Designing a minibinder for the MmcQ/YjbR family DNA-binding protein of Leuconostoc gelidum

Target sequence: MINQAITARIKHLQDFGNSLPHAKVYFRDDWKTIYFDLSGKMFGLMSPTASETSIITLKGDPESNVELREIYSDITAGYYANKKHWNAIKLSTSELSDQEIEKMIAYSYKLVYKNLPLYVRQAFTASD

Starting binder sequence: QSLAELLLDFFRKLRRKLKGRGKKARRALRMFQNMLRDFRRIIRKFGKSGGGSDDTEEDLESLLRMMFAELMFAAEEDEDFEDEEERRRRRRQ

A model of the two together, with the target as the first chain:
Amino acid sequence: MINQAITARIKHLQDFGNSLPHAKVYFRDDWKTIYFDLSGKMFGLMSPTASETSIITLKGDPESNVELREIYSDITAGYYANKKHWNAIKLSTSELSDQEIEKMIAYSYKLVYKNLPLYVRQAFTASD
Amino acid sequence: QSLAELLLDFFRKLRRKLKGRGKKARRALRMFQNMLRDFRRIIRKFGKSGGGSDDTEEDLESLLRMMFAELMFAAEEDEDFEDEEERRRRRRQ
């Protein structure tokens, strides 16, 4: 079992998430998972360690989520998060590149961003 | 034994979230019961594969933690989508 690639992917995806404006991606001690936070709202959850079961769970558009699960065997509905809006992606995947997963992270971020209260979004642009 | 400690930790965290919450508490307890059934199936699968190495146990714990994190998140957020169906039903009255 070679987990070097998965470990590198975890670090890369965490760094990418942290590069998004006002996002904080960090190990959440009470859940022992990597939490993708935007102003107190989750836009992702990720396994903190490399294993065959490591996943990242991201928000997506319901129709796109169904299509992705049909195309990719490594993408499934979330376990308990709303199955219309959340997909899980195996981090051991060779079906998807890091860049493709990054696009999905960015899209999850956008979906959560647009549902933030207006005053929160205005504060982001004012502080930039 | 380490699995037992993990499950107790999950239960304590869930109990803390559910304290004093009536209908939400019952829904979340049903979700937790469903999760335990899923865990039993997964644990049996790991046992059948000849697991017993530290790597196999780590894989199991990692998966269970992700599943529990999703349950905790769902307990906070998933209510909105079921409420929409109830709102639609009430508007037809």
């Amino acid at each position: 079992m070679i987990n070097q690639a998965i470990t590198a992917r975890i670090k890369h995806l965490q760094d990418f998430g942290n590069s998004l404006p006002h996002a904080k991606v960090y190990f959440r001690d009470d859940w022992k998972t990597i939490y993708f936070d935007l102003s107190g709202k989750m836009f992702g959850l990720m396994s903190p360690t490399a294993s065959e079961t490591s996943i990242i769970t991201l928000k997506g558009d319901p129709e796109s989520n169904v299509e992705l699960r049909e195309i990719y065997s490594d993408i499934t509905a979330g376990y308990y998060a709303n199955k219309k809006h959340w997909n899980a992606i195996k981090l051991s995947t060779s079906e998807l590149s890091d860049q493709e997963i990054e696009k999905m992270i960015a899209y999850s971020y956008k979906l959560v961003y647009k549902n933030l209260p207006l005053y929160v979004r205005q504060a982001f642009t004012a502080s930039d | 034994q380490s699995l037992a400690e993990l499950l107790l930790d999950f239960f304590r965290k869930l109990r803390r979230k559910l304290k004093g919450r009536g209908k939400k508490a019952r829904r979340a307890l049903r979700m937790f019961q469903n999760m335990l059934r899923d865990f039993r199936r997964i644990i049996r699968k790991f046992g059948k594969s000849g697991g017993g190495s530290d790597d196999t146990e780590e894989d199991l714990e990692s998966l269970l933690r992700m599943m529990f994190a999703e349950l905790m998140f769902a307990a906070e957020e998933d209510e909105d989508f079921e409420d929409e169906e109830e709102r639609r039903r009430r508007r037809r009255q």

All structures and binding effects described here are computed, not measured.

1. The starting design is the first parent. Its Leu71, in helix 3, rests against target Tyr80, while its Ala74 grazes target Tyr80 and Ala81. What does L71F/A74R do? Prediction: The variant ranks about level with the parent, which stays. Phe71 still lies against the tyrosine, and Arg74 hydrogen-bonds to that residue's backbone, but the added contact brings no net gain.

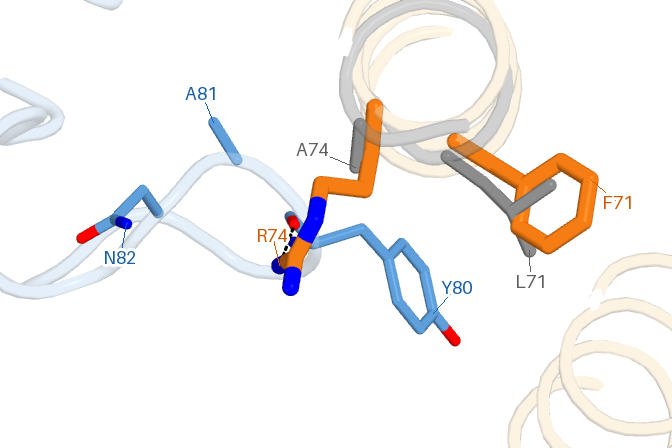
L71F/A74R near target Tyr80, Ala81 and Asn82, with old side chains gray, new ones orange and target residues blue. The close-ups each come from a single predicted structure, whose polar contacts are dashed; the description keeps to bonds found in a majority of the models.

2. Binder Asn34, in helix 2, has no steady target contact. Binder Asp59, in helix 3, touches target Ser51 and makes a backbone hydrogen bond to target Thr53. How does N34R/D59A compare? Prediction: Predicted affinity rises, and this variant becomes the parent. Ala59 keeps the backbone bond, and Arg34 just reaches target Tyr80. Removing an acid near target Glu52 may ease repulsion, though either edit could be responsible.

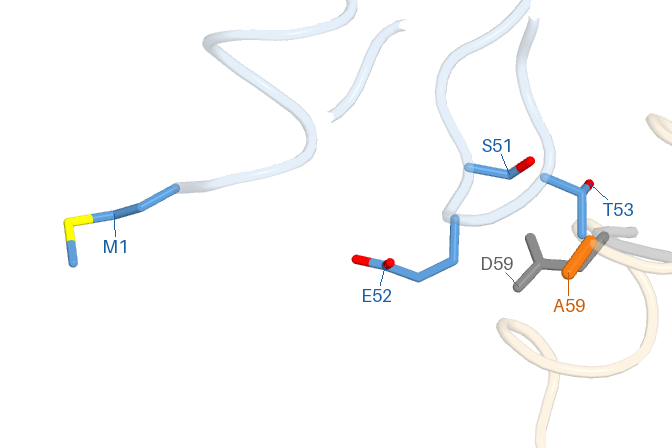
D59A beside target Ser51, Glu52 and Thr53.

3. In binder helix 3, Arg65 bonds to the backbone of target Lys32, and Met66 nestles among target Thr33, Leu45, Met46, Ser47 and Ile55. Binder Glu70 hydrogen-bonds to target Thr57 and the backbone of Tyr79, Tyr80 and Ala81. What follows from R65L/M66L/E70M? Prediction: The modelled interface deteriorates sharply. Leu66 keeps most of its packing, but Leu65 and Met70 make none of the former hydrogen bonds. Covering the target's loop backbone without a polar partner is probably costly.

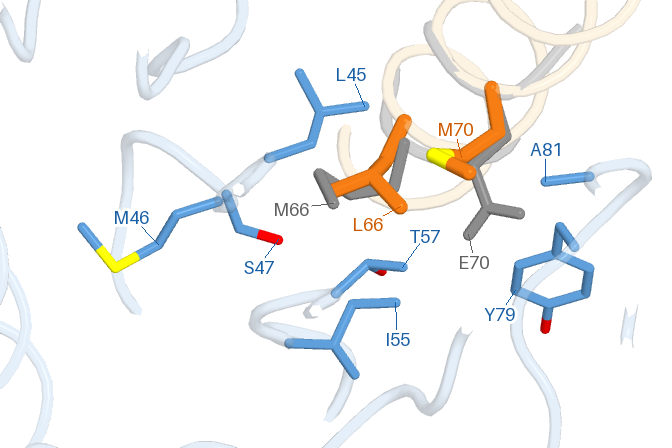
M66L and E70M among target Leu45, Met46, Ile55, Thr57 and Tyr79.

4. Binder Lys13, in helix 1, lies against target Asp30, and binder Glu70 holds target Thr57 and the Tyr79–Ala81 loop. How does K13V/E70H fare? Prediction: Predicted affinity is essentially unchanged, and the parent stays. Val13 still touches Asp30. His70 keeps the Thr57 bond and packs against target Leu45, but gives up the backbone bonds. Both edits may be neutral, or their effects may cancel.

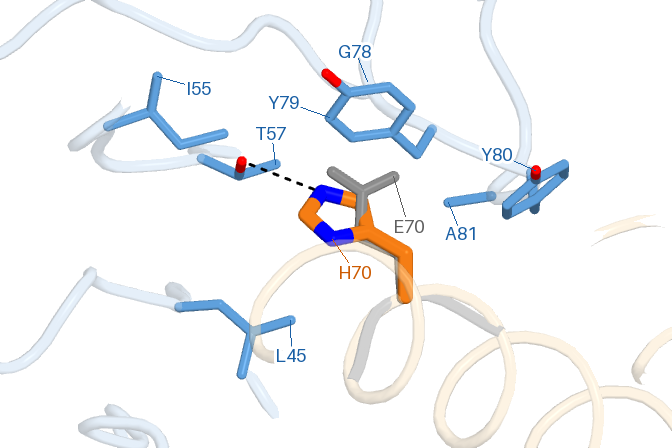
E70H with target Leu45, Thr57 and Gly78 to Ala81.

5. Binder Asp38, in helix 2, hydrogen-bonds to target Tyr80, which Phe81 in a binder loop only brushes. What is the effect of D38V/F81N? Prediction: These edits are expected to reduce affinity greatly. Neither new residue holds a steady target contact, and new salt bridges elsewhere do not compensate. Valine cannot bond to the tyrosine hydroxyl, a plausible cause, although losing the phenylalanine may also matter.

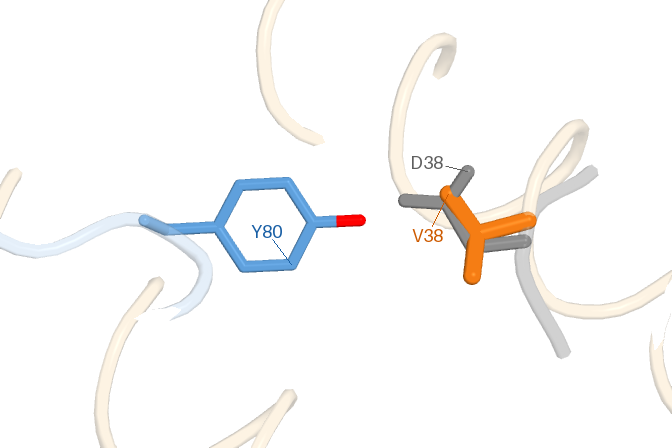
D38V next to target Tyr80.

6. Binder Ser62, in helix 3, hydrogen-bonds to target Ser51. Glu77, in a binder loop, skims target Tyr35, Gly40 and Met42. Where does S62T/E77N rank? Prediction: It ranks much the same, so the parent is retained. Thr62 trades the hydrogen bond for packing against target Ser54, and Asn77 lightly touches target Lys41. The serine's bond therefore seems replaceable.

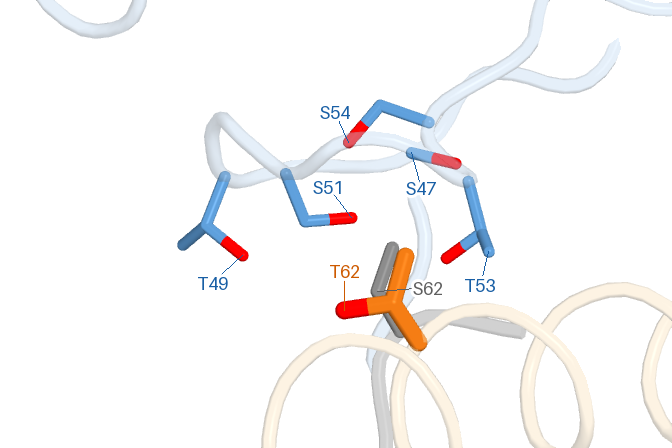
S62T near target Ser51, Thr53 and Ser54.

7. Binder Met35, in helix 2, leans on target Tyr80, and binder Glu70 bonds to the backbone there. Binder Phe73, in helix 3, sits among target Trp31, Met42, Ala81 and Trp86. What happens with M35F/E70H/F73V? Prediction: Predicted affinity is far lower. The binder shifts, and its Asp38 loses the bond to Tyr80, though Phe35 still packs there. His70 makes no backbone bonds, and Val73 no longer reaches Ala81 or Trp86. Since an earlier histidine variant held level, the underfilled hydrophobic pocket or the bulkier Phe35 probably adds to the damage.

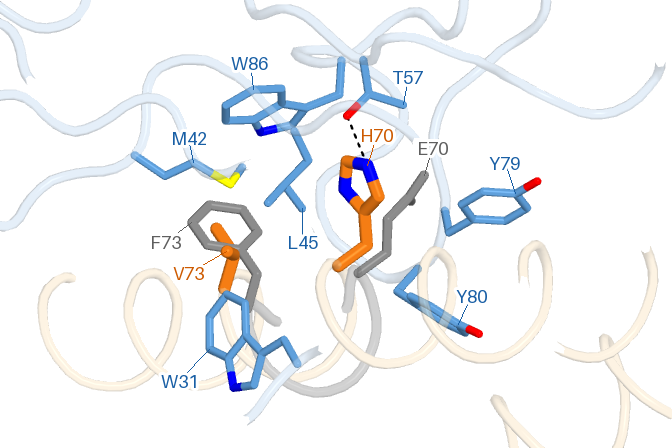
E70H and F73V with target Trp31, Met42, Thr57, Tyr80 and Trp86.

8. In binder helix 1, Asp9 only just meets target Lys32, and Lys13 rests on target Asp30. What does D9E/K13V change? Prediction: The modelled interface improves, making this the new parent. Glu9 remains at the fringe of Lys32, Val13 grazes target Asp30 and Trp31, and binder Leu71 settles against target Tyr80. These light contacts do not clearly explain the gain.

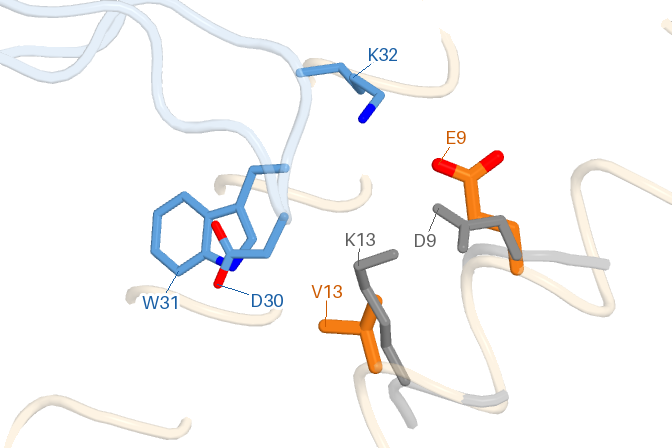
D9E/K13V facing target Asp30, Trp31 and Lys32.

9. Along binder helix 3, Leu63 touches target Thr53 and Tyr79, Arg65 touches target Lys32, and Ala69 fits against target Trp31, Thr33 and Leu45. How does L63M/R65S/A69K compare? Prediction: The variant ranks far worse. No reliable binding arrangement emerges, so its contacts cannot be read. A long, charged lysine in alanine's snug, largely nonpolar space is a likely culprit, but it is not tested alone.

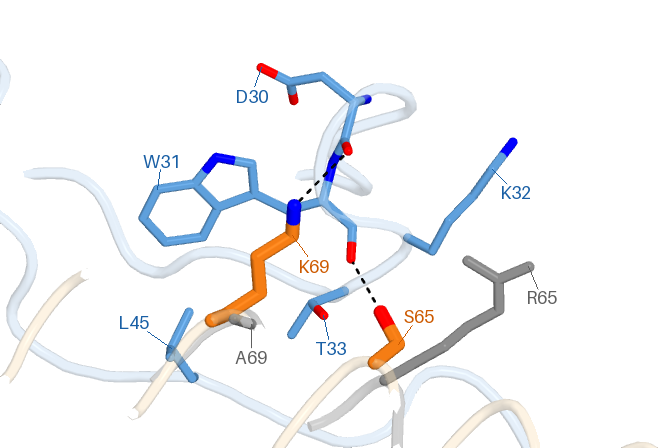
R65S and A69K near target Trp31, Lys32, Thr33 and Leu45.

10. Binder Asp38 bonds to target Tyr80, binder Ala69 lies against target Trp31, Thr33 and Leu45, and binder Glu70 grips the target's Tyr79–Ala81 backbone. What comes of D38N/A69E/E70S? Prediction: Predicted affinity falls steeply, and the binder cannot be placed with confidence. Position 69 may have no room for a larger residue of either charge, and serine is probably too short to replace Glu70.

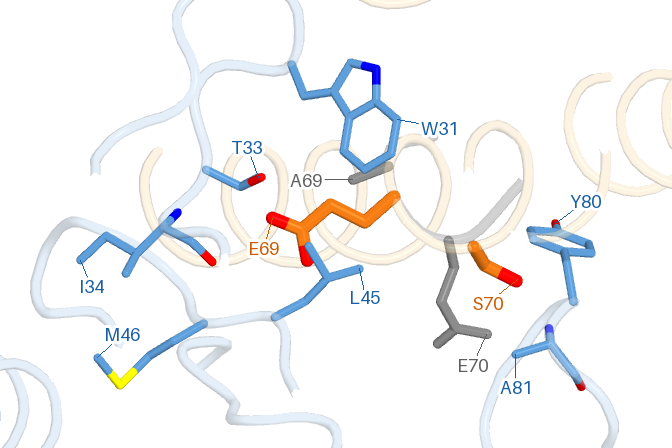
A69E and E70S, with the variant overlaid on the parent's pose, near target Trp31, Thr33, Leu45, Tyr80 and Ala81.

11. Binder Met67, in helix 3, packs against target Tyr79 and Tyr80, whose backbone bonds to binder Glu70. What does M67I/E70A do? Prediction: Much lower affinity is predicted. Ile67 and Ala70 both touch the tyrosines, but alanine's side chain cannot hydrogen-bond. With the packing partners retained, the missing polar anchor is the likelier cause, though the branched isoleucine could contribute.

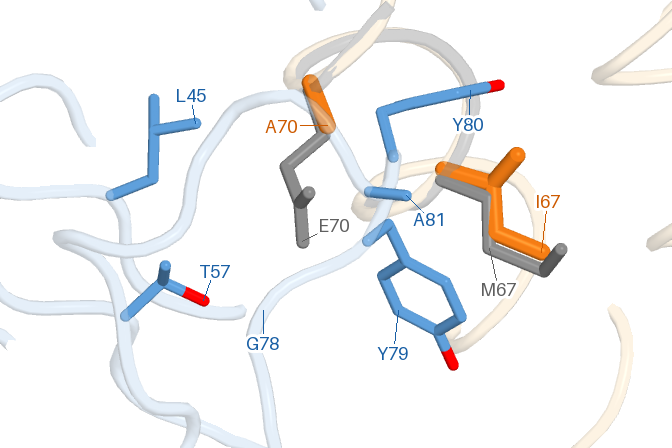
M67I/E70A beside target Thr57, Tyr79, Tyr80 and Ala81.

12. In the current parent, Ser62 only skims target Ser47, Ser51 and Thr53. Binder Ala75, in helix 3, and Asp78, in the following loop, have no steady target contact. How does S62V/A75V/D78H fare? Prediction: The combination is expected to enhance affinity and is carried forward as the parent. Val62 packs against target Ser51 and Ser54, while Val75 and His78 stay off the target. Binder Glu9 now forms a salt bridge with target Lys32, which binder Phe10 also touches. A closer fit at position 62 may help, but the other edits could act indirectly.

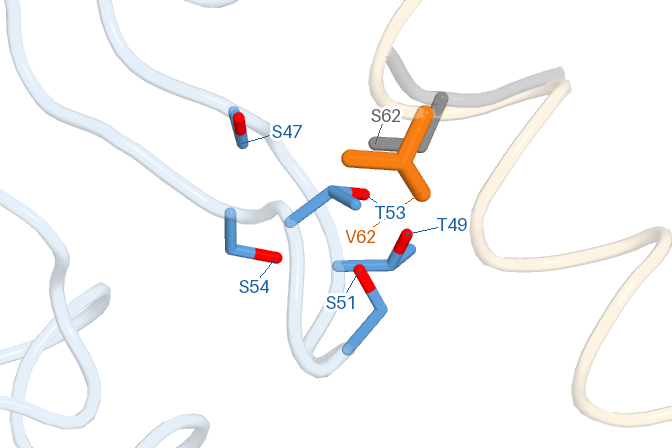
S62V among target Ser47, Ser51, Thr53 and Ser54.

13. Binder Phe11, in helix 1, and Asp54, in helix 3, make no lasting target contact, whereas binder Glu70 bonds to target Thr57 and the Tyr79–Ala81 backbone. What is the result of F11R/D54P/E70H? Prediction: The variant ranks worse. Arg11 and Pro54 remain off the target, and His70 keeps the Thr57 bond without the backbone bonds. That loss may explain the decline, although the other edits could disturb the binder's own fold.

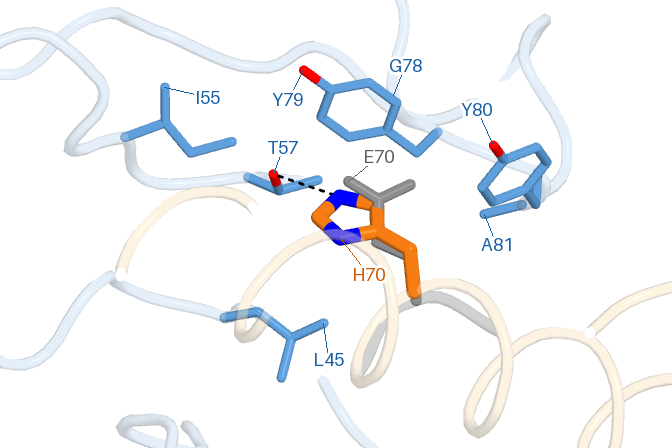
E70H near target Leu45, Thr57, Tyr79 and Tyr80.

14. Binder Met66 fills the patch around target Leu45, Met46 and Ile55, and binder Glu70 anchors the Tyr79–Ala81 loop. Binder Glu86, in helix 4, forms a salt bridge with target Lys84. What follows from M66A/E70Q/E86D? Prediction: Predicted affinity is lower. Ala66 reaches only Ile55, and Asp86 loses the bridge. Gln70 bonds to target Thr57 and the Tyr79 backbone, but not to Tyr80 or Ala81. Reduced packing and a looser hold on the loop may both contribute.

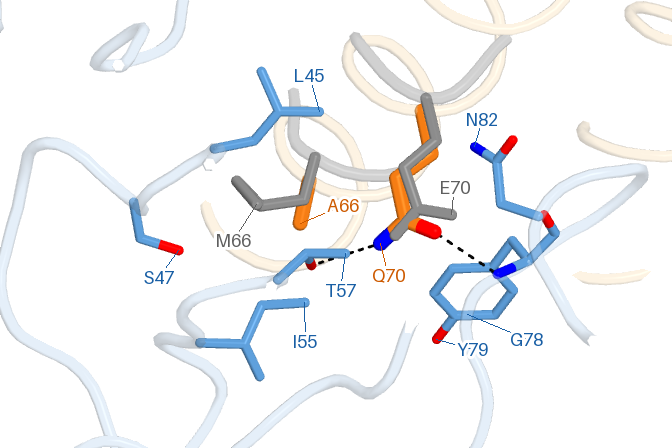
M66A and E70Q with target Leu45, Ser47, Ile55, Thr57 and Tyr79.

15. Binder Glu58, in helix 3, brushes target Thr49 and Ala50. Binder Glu70 bonds to target Thr57 and the loop backbone, and binder Glu86 pairs with target Lys84. Where does E58F/E70D/E86K rank? Prediction: It ranks on a par with the parent, which stays. Phe58 packs against target Ser51, and Lys86 has no steady partner. Asp70 loses Thr57 but keeps the backbone bonds to target Tyr79, Tyr80 and Ala81. This suggests that a carboxylate on the loop matters more than the Thr57 bond or the Lys84 bridge.

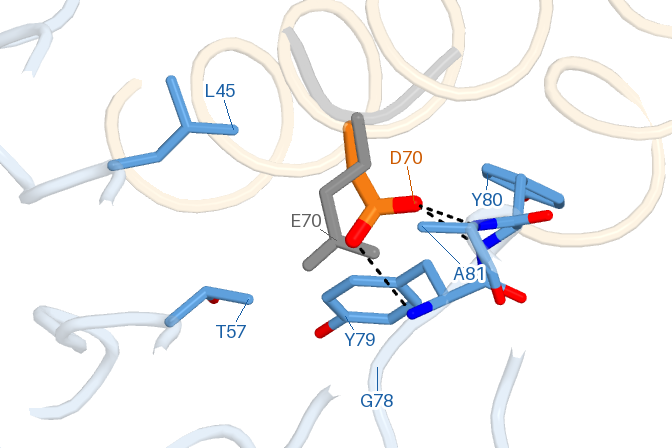
E70D with target Thr57 and Gly78 to Ala81.

16. Binder Glu9 pairs with target Lys32, binder Val62 fits against target Ser51 and Ser54, and binder Glu77 grazes target Tyr35, Gly40 and Lys41. What does E9Q/V62I/E77R do? Prediction: The modelled interface deteriorates badly. Gln9 loses the salt bridge, Ile62 packs against target Thr49 instead, and Arg77 has no steady contact. Removing negative charge near target lysines probably hurts, and isoleucine may be too large for valine's niche.

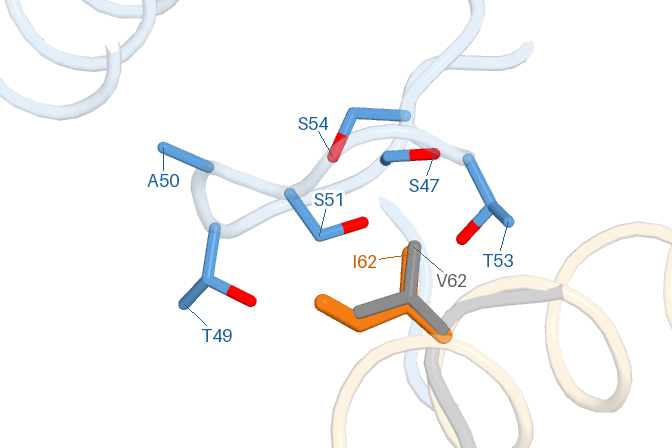
V62I near target Thr49, Ser51 and Ser54.

17. Binder Glu57, in helix 3, has no steady target contact, while binder Glu70 bonds to target Thr57 and the Tyr79–Ala81 backbone. How does E57R/E70H compare? Prediction: Predicted affinity falls. Arg57 stays off the target, and His70 again keeps Thr57 without the backbone bonds. Histidine thus looks an incomplete substitute; in variant 4, the accompanying K13V may have masked its cost.

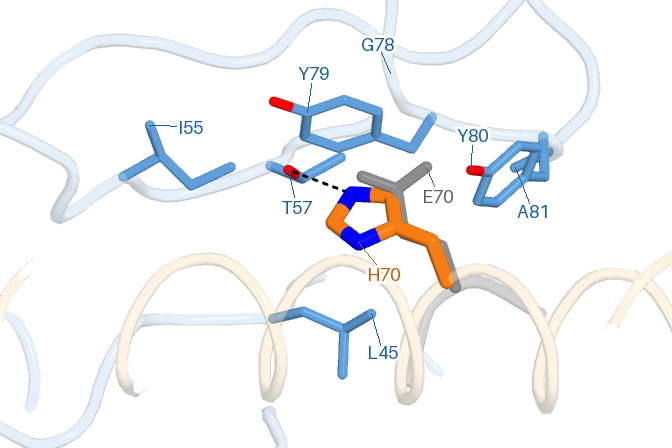
E70H beside target Leu45, Thr57, Gly78 and Tyr79.

18. Binder Phe10, in helix 1, lies against target Lys32. In binder helix 3, Met67 covers target Tyr79 and Tyr80, and Phe68 touches target Trp31. What happens with F10L/M67R/F68H? Prediction: A large reduction in affinity is expected. Leu10 and His68 lose their contacts. Arg67 still meets the tyrosines, but binder Leu63 loses target Tyr79 and binder Glu70 loses its bond to target Thr57. Placing polar residues against aromatic surfaces probably loosens the fit.

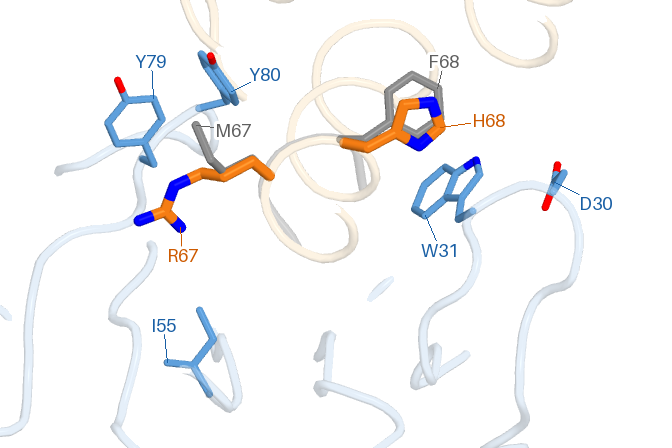
M67R and F68H with target Trp31, Tyr79 and Tyr80.

The best design overall is variant 12, which carries D9E/K13V/N34R/D59A/S62V/A75V/D78H. It ranks far better than the starting design, and its interface is predicted with confidence.

Final binder sequence: QSLAELLLEFFRVLRRKLKGRGKKARRALRMFQRMLRDFRRIIRKFGKSGGGSDDTEEALEVLLRMMFAELMFAVEEHEDFEDEEERRRRRRQ

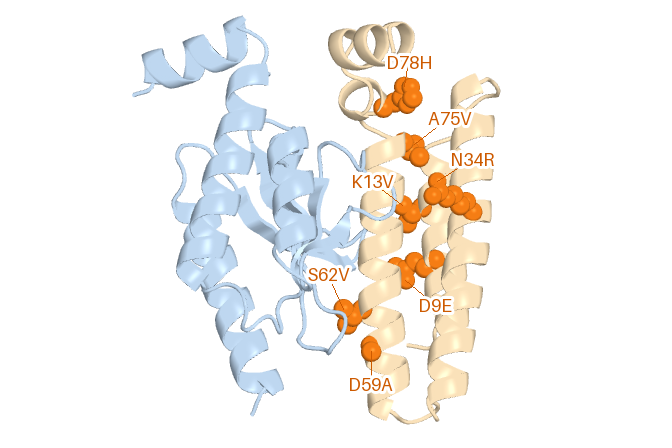
The whole final complex, with the target pale blue, the binder pale orange and side chains that differ from the start as orange spheres.

The predictions favor a binder whose helix 3 combines a polar anchor with close hydrophobic packing, though edits always come in groups, so individual roles are inferred. The anchor is an acid at binder position 70 that bonds to the target's Tyr79–Ala81 backbone. Glutamate also reaches target Thr57, and aspartate appears tolerable. Around it, the predictions favor binder Met66 against target Leu45 and Ile55, Met67 on the tyrosines, a small Ala69 and an aromatic Phe68 beside target Trp31, and a large Phe73 reaching target Met42 and Trp86.

At the edges, the favored binder has Asp38 bonding to target Tyr80, Glu9 and Phe10 meeting target Lys32, and compact Ala59 and Val62 along the target's Ser51–Ser54 loop. The predictions argue against nonpolar or very short residues at binder position 70, large charged ones at 69, smaller ones at 66 or 73, and charged or polar ones at 67 and 68.